Researcher: The target is an antibiotic biosynthesis monooxygenase family protein from Nocardiopsis: MLTLIITFTVTGDPDAFVEAQSAVIAHASGFPGFGGSQLHRSLTDPNTYVEVVEWADADAHRAAVADPDFRLRLGEMARHVTASSDRFEPIGAH

The starting nanobody, numbered sequentially, is: DVQLQESGGGLVQAGGSLRLSCAASGSILSFFYMGWWRQAPGKEREFVARILNDGSTYLADSVKGRFTISIDSAENTLALQMNRLKPEDTAVYYCFAINELFYWGQGTQVTVSS

Backbone model:
């Protein structure tokens, strides 16, 4: 299981960002190993969002990002935000 | 992991030129999207320019005709050539790149005096 955590800071219209991000996730959901996504909006900064995305493994994520249409949608979303991200693995269960 | 580092900023007179570089710890050609953003004091970061791995470019209207974005494969860098600089171009300039993750550099200061 691979977990992506992405922090977005919107640099313009938040609705345009949410629409573009929704298009990225809709496209991602058609790839093998996609495990779902949850987008969160900050309660204290209306321009800050956090997305948690699950992939079966690093190979599944890498294969999806290699797709030209996926890359196109990532590039379009990136026009609306500054973003930072990292990869995580689950280390605890309850 | 991958690190991006900007260089080439400084103080320049209006009408002058600067060339910014962004070096990557890995191959710059591993990114499918590379670009420059800038942030002036008290303002949001704004898009400046980007280049895709197919060589296609896009520049913000405010810099079209003055700035050029390119990849230097031999030096393993992303470059931003900034000509006919204006005081309004004063900002911290950030390198940005995408492969599997999103990467930012630490920024380099550009100051254009009138």
């Amino acid at each position: 299981m691979l977990t992506l955590i992405i922090t977005f800071t919107v640099t313009g219209d938040p609705d345009a960002f949410v629409e573009a991000q929704s298009a990225v996730i809709a496209h991602a959901s058609g790839f093998p190993g996609f495990g779902g996504s949850q987008l969160h909006r900050s309660l204290t900064d209306p321009n800050t969002y956090v997305e948690v995305v699950e992939w079966a493994d690093a190979d599944a994520h890498r294969a999806a990002v290699a797709d030209p249409d996926f890359r196109l949608r990532l590039g379009e979303m990136a026009r609306h935000v500054t973003a930072s991200s990292d990869r995580f693995e689950p280390i605890g269960a309850h | 992991d991958v690190q991006l580092q900007e260089s080439g900023g400084g103080l320049v007179q209006a009408g002058g030129s600067l060339r910014l570089s962004c070096a990557a710890s890995g191959s710059i050609l591993s990114f499918f999207y590379m670009g420059w953003w800038r942030q002036a004091p008290g303002k949001e970061r704004e898009f400046v320019a980007r280049i895709l791995n197919d060589g296609s470019t896009y520049l913000a209207d405010s810099v079209k005709g003055r700035f050029t974005i390119s990849i230097d494969s031999a030096e393993n860098t992303l470059a931003l050539q900034m000509n006919r600089l204006k005081p309004e171009d004063t900002a911290v300039y950030y390198c940005f790149a995408i492969n599997e993750l999103f990467y930012w550099g630490q920024g380099t200061q550009v100051t254009v005096s009138s």

Modeller: Every structure and binding effect here is computed rather than measured.

Researcher: The first design puts aspartate in place of the binder's Ser56 and Tyr58 in CDR2, and serine in place of Asn99 in CDR3. Ser56 has no lasting contact, Tyr58 grazes target Arg79, and Asn99 grazes target Val65. Stronger binder, weaker binder, or no change?

Modeller: Stronger, by prediction, so it becomes the incumbent. Asp58 forms a salt bridge with the target's helical Arg79, while Asp56 stays free and Ser99 still grazes Val65. The charge pairing probably helps, though no swap is isolated.

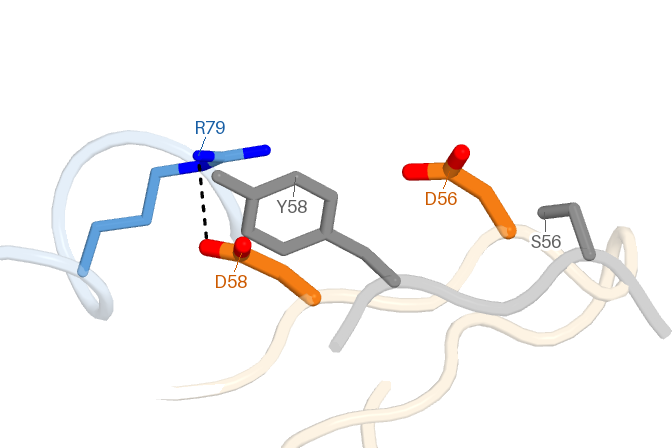
Aspartate in place of Tyr58 and Ser56, with old side chains gray, new ones orange and target Arg79 blue. These views use one predicted model apiece and draw its polar contacts as dashes; only those that persist from model to model count as bonds in the text.

Researcher: Next come leucine in place of Met34 in CDR1 and serine in place of Asp54 in CDR2. Neither original steadily touches the target. Is affinity lost or gained?

Modeller: Predicted affinity rises, and both swaps join the incumbent. Neither new residue makes steady contact, and binder Trp37 stops resting on target Val81, so the contacts don't explain the gain.

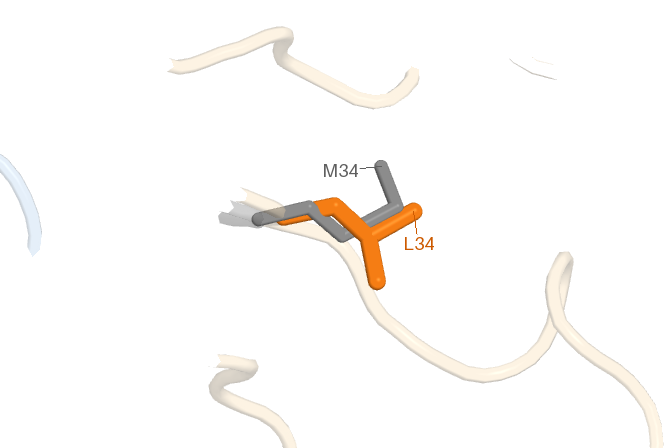
Leucine in place of Met34, with no target residue near enough to draw.

Researcher: Binder Phe32, in CDR1, lies against the target's helical Arg71 and Leu74. Phe102, in CDR3, meets target strand residues Ile6 and Ala83, and its backbone hydrogen-bonds to Ser85. Does leucine in place of Phe32, with proline in place of Phe102, favour binding or disfavour it?

Modeller: It strongly disfavours predicted binding, and no reliable pose emerges. Both rings go, and proline lacks a backbone NH for strand pairing; either could matter.

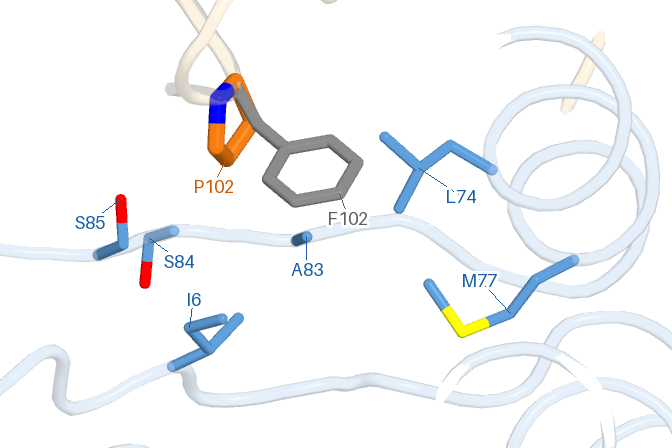
Proline in place of Phe102, near target Ile6, Ala83 and Ser85.

Researcher: At those same helix and strand contacts, are glutamine in place of Phe32 and methionine in place of Phe102 likely to hurt?

Modeller: Yes, badly, in the prediction. The pose shifts: Gln32 hydrogen-bonds to target Arg71 and the Ala66 backbone, but Met102 makes only glancing contacts, without the Ser85 bond. Binder Trp37 also leaves target Thr11 and Thr82. Flexible chains apparently anchor less well than the rings.

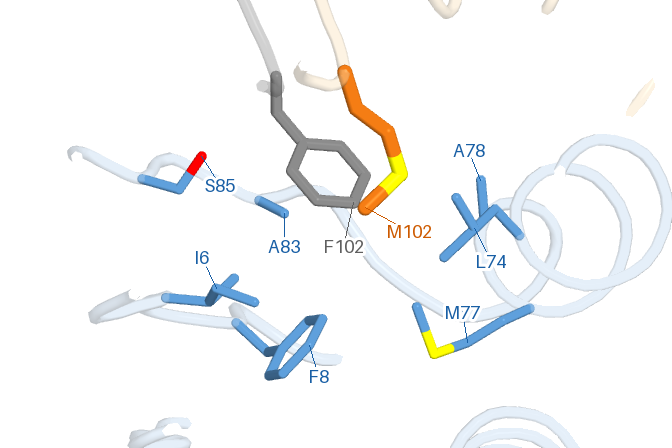
Methionine in place of Phe102, near target Phe8, Leu74, Met77 and Ala83.

Researcher: Glu100, in CDR3, forms salt bridges with target Arg62 and Arg87. Does valine in place of Glu100 make a weaker binder?

Modeller: No, predicted binding is about unchanged, and the incumbent stays. Val100 rests against Arg87, and binder Trp37 regains target Val81. Packing may offset the lost bridges, which often contribute little when exposed to water.

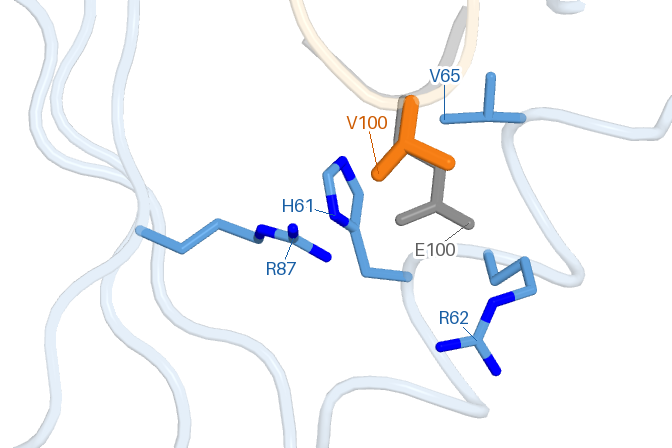
Valine in place of Glu100, near target Arg62 and Arg87.

Researcher: Take proline in place of Phe32, and leucine in place of both Ile98 and Phe102. Ile98, in CDR3, only brushes target Ala78, while the rings meet helix and strands. A gain or a loss?

Modeller: A large predicted loss, with no trustworthy pose. Hydrophobicity alone may not replace the rings' shape, and proline could distort CDR1.

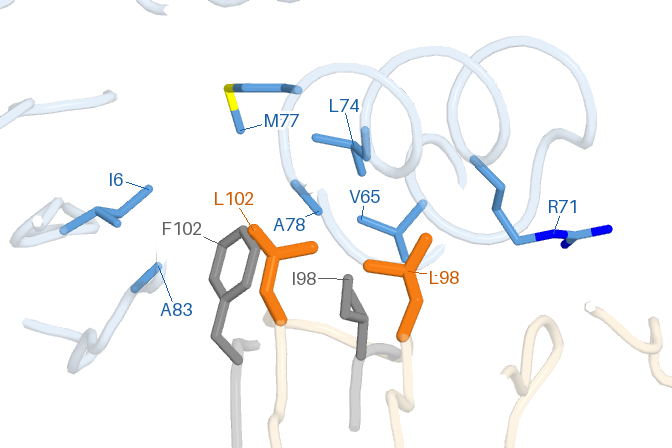
Leucine in place of Phe102 and Ile98, near target Ile6, Ala78 and Ala83.

Researcher: Binder Asp56 has no steady target partner. How would you sort serine in place of Asp56: stronger, weaker, or no change?

Modeller: Essentially no predicted change, so the incumbent keeps aspartate. Serine finds no partner either, suggesting this position contributed little to the first design's gain.

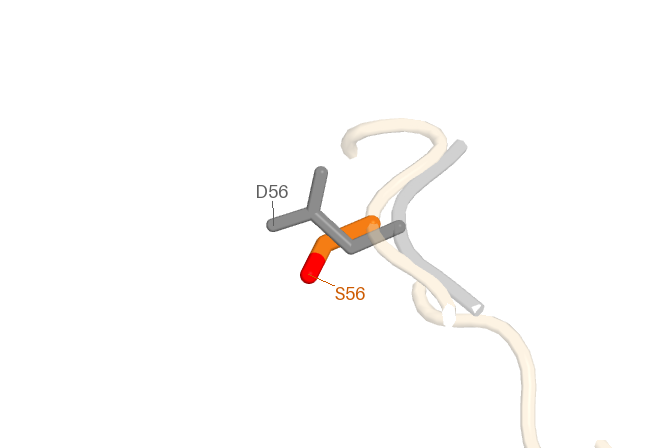
Serine in place of Asp56, with no target residue within drawing range.

Researcher: Tyr33, in CDR1, covers target Gly75 and Ala78, and Glu100 pairs with the target arginines. With isoleucine in place of both, does affinity fall or rise?

Modeller: Computed affinity falls sharply. Ile100 lies against target His61, Arg62 and Arg87, but Ile33 hardly reaches Gly75. Since valine is tolerated at 100, I suspect the missing tyrosine, whose broad ring suits a helix face of small residues.

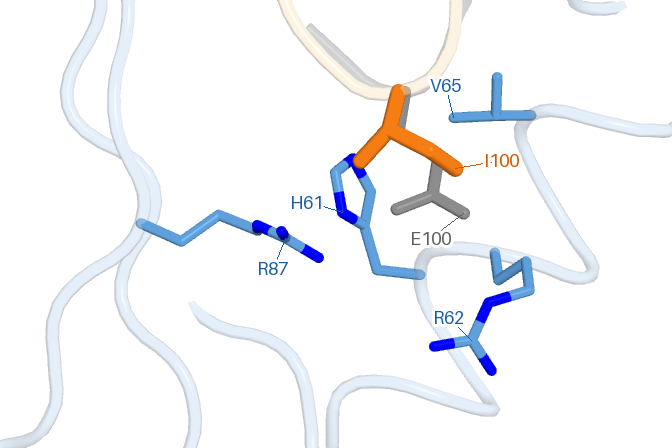
Isoleucine in place of Glu100, near target His61, Arg62 and Arg87.

Researcher: Consider valine in place of Ile98, beside target Ala78, and lysine in place of Phe102, against target Ile6 and Ala83. Is binding favoured or disfavoured?

Modeller: Heavily disfavoured, the prediction says, and the binder's placement is uncertain. Putting a charge on that nonpolar patch seems costlier than trimming Ile98.

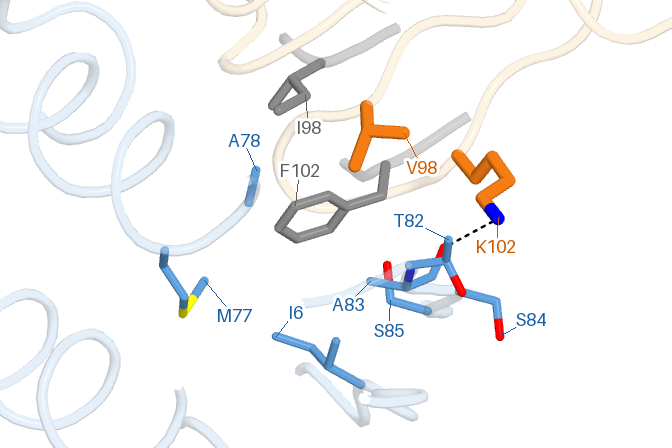
Lysine in place of Phe102 and valine in place of Ile98, near target Ile6, Ala78 and Ala83.

Researcher: Now leucine in place of Phe32, phenylalanine in place of Tyr33, and aspartate in place of Ser99. The original rings line the target helix from Arg71 to Ala78, and Ser99 skims target Val65. Is that likely to hurt?

Modeller: Yes, the expected damage is severe, with no dependable pose. Reduced helix packing or the added charge could be responsible.

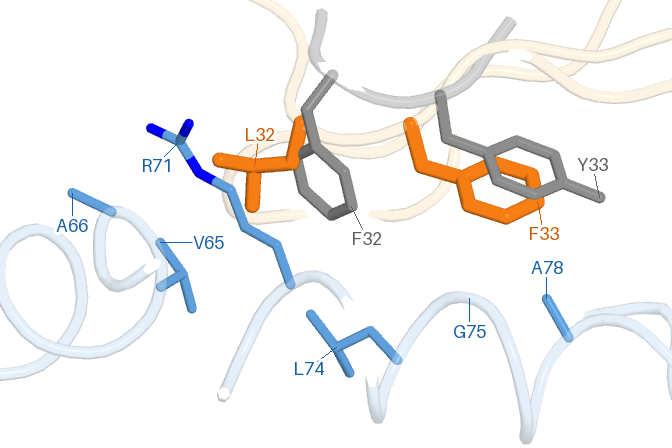
Leucine in place of Phe32 and phenylalanine in place of Tyr33, near target Arg71, Leu74 and Gly75.

Researcher: Phe32 leans on target Arg71 and Leu74, CDR2's Asn53 brushes Arg71, and CDR3's Leu101 lies along target Ser85, Asp86 and Arg87. Do glutamate in place of Phe32, leucine in place of Asn53 and threonine in place of Leu101 weaken the binder?

Modeller: Yes, it is modelled as far weaker, without a convincing pose. Smaller, more polar residues at 32 and 101 plausibly sacrifice packing on both helix and strand.

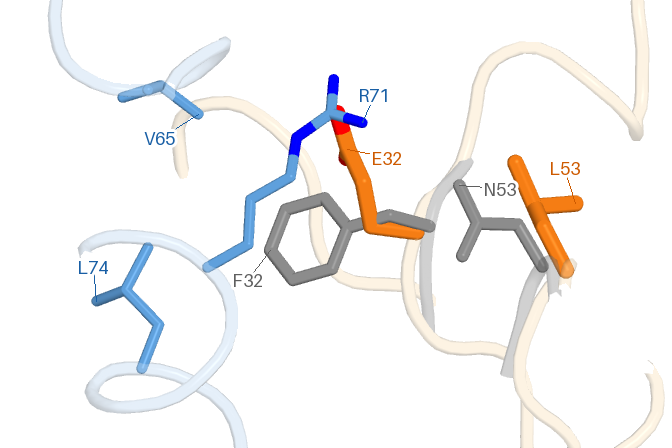
Glutamate in place of Phe32 and leucine in place of Asn53, overlaid on the earlier pose near target Val65, Arg71 and Leu74.

Researcher: Would serine in place of Ile98, beside target Ala78, and tryptophan in place of Glu100, the partner of target Arg62 and Arg87, be a gain or a loss?

Modeller: A large computed loss, leaving the pose unresolved. Since the charge at 100 seems dispensable, tryptophan may be too bulky, or serine may deprive CDR3 of hydrophobic support.

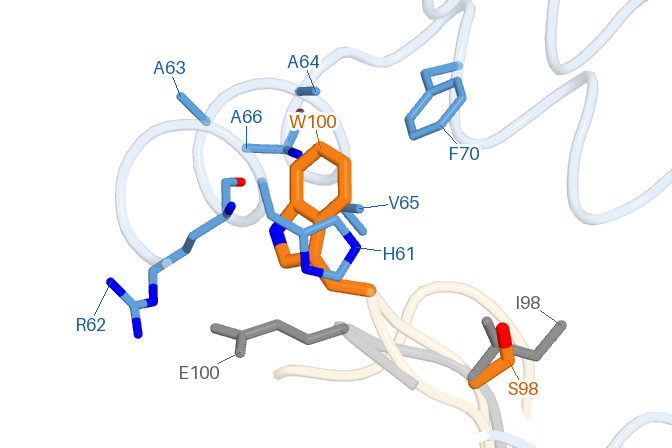
Tryptophan in place of Glu100 and serine in place of Ile98, overlaid on the earlier pose near target His61, Arg62 and Val65.

Researcher: Tyr103, in CDR3, makes no sustained target contact. Which bin takes methionine in place of Tyr103: stronger, weaker, or unchanged?

Modeller: Weaker, by prediction. Methionine makes no sustained contact either, and binder Phe102 even gains target Ser84, so contacts leave this unexplained. Perhaps tyrosine supports the loop.

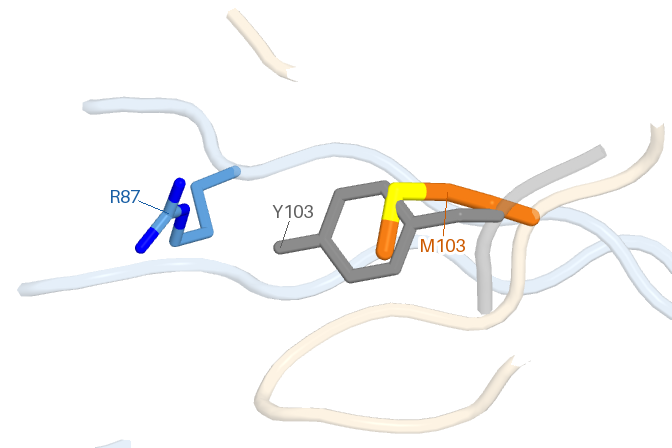
Methionine in place of Tyr103, with target Arg87.

Researcher: Leu101 and Phe102 sit along the target strand around Ser85. With arginine in place of Leu101 and glutamine in place of Phe102, does the design lose or gain affinity?

Modeller: It loses a great deal of predicted affinity and has no credible pose. Arginine may repel target Arg87, and glutamine probably suits the nonpolar patch poorly.

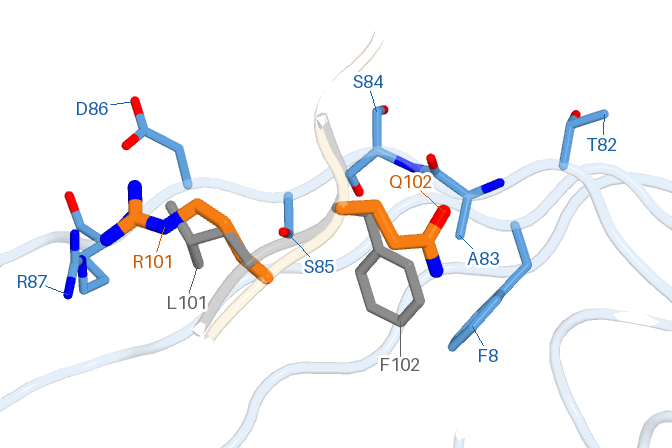
Arginine in place of Leu101 and glutamine in place of Phe102, overlaid on the earlier pose near target Ala83, Ser85 and Arg87.

Researcher: Phe96, at the base of CDR3, just reaches target Ala83. Does isoleucine in place of Phe96 favour binding or disfavour it?

Modeller: It favours predicted binding and joins the incumbent. Ile96 makes no steady contact, but in the binder's framework, Arg45 gains packing and a hydrogen bond with target Thr9, and Trp37 regains target Val81. Binder Trp104 loses its hydrogen bond to the Ala83 backbone. The smaller side chain may let the framework settle closer.

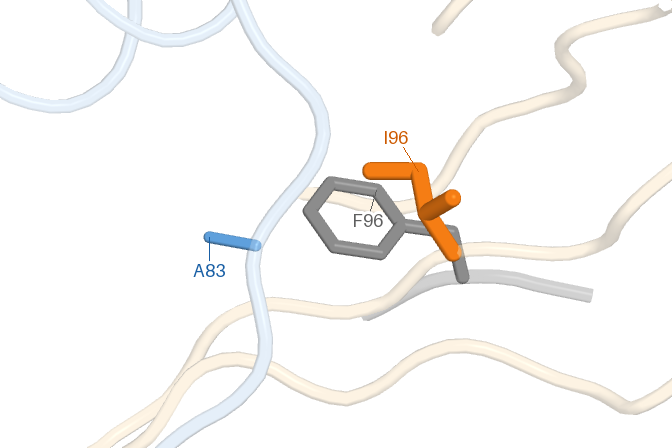
Isoleucine in place of Phe96, with target Ala83.

Researcher: Is leucine in place of Phe32, against target Arg71 and Leu74, likely to hurt alongside aspartate in place of Ser99, beside target Val65?

Modeller: Yes, predicted binding suffers greatly, and no clear pose appears. This pair is damaging even with Tyr33 intact. I suspect the lost ring, but cannot exclude the charge near Val65.

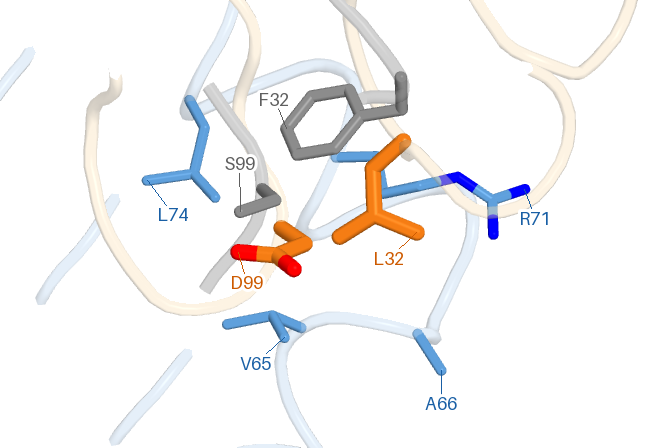
Leucine in place of Phe32 and aspartate in place of Ser99, near target Val65, Arg71 and Leu74.

Researcher: Which design comes out best?

Modeller: The incumbent carrying Leu34, Ser54, Asp56, Asp58, Ile96 and Ser99. It has a confidently modelled interface and is predicted to bind far better than the start: DVQLQESGGGLVQAGGSLRLSCAASGSILSFFYLGWWRQAPGKEREFVARILNSGDTDLADSVKGRFTISIDSAENTLALQMNRLKPEDTAVYYCIAISELFYWGQGTQVTVSS

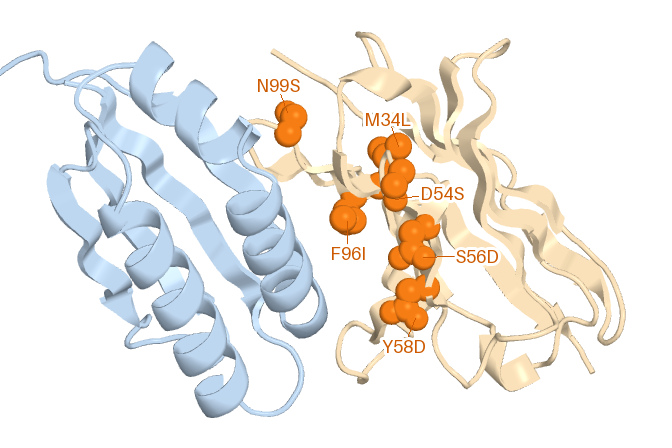
The final complex, with target pale blue, binder pale orange and changed side chains as orange spheres.

Researcher: What does this target want from a binder?

Modeller: The predictions favour aromatic rings at binder positions 32 and 33 against the target helix, and Leu101 and Phe102 along the strand, keeping the backbone bond to target Ser85. Every design altering these fares far worse, though none changes one alone. Aspartate at 58 complements target Arg79, while framework Trp37, Glu44, Arg45, Phe47 and Trp104 cover the area around target Thr9, Gly12, Arg79 and Thr82.

They also prefer isoleucine to phenylalanine at binder position 96 and tyrosine to methionine at 103, while 100 accepts glutamate or valine. They argue against combinations that strip the interface rings, put polar or charged residues at 101 and 102, or pair a bulky 100 with a small, polar 98.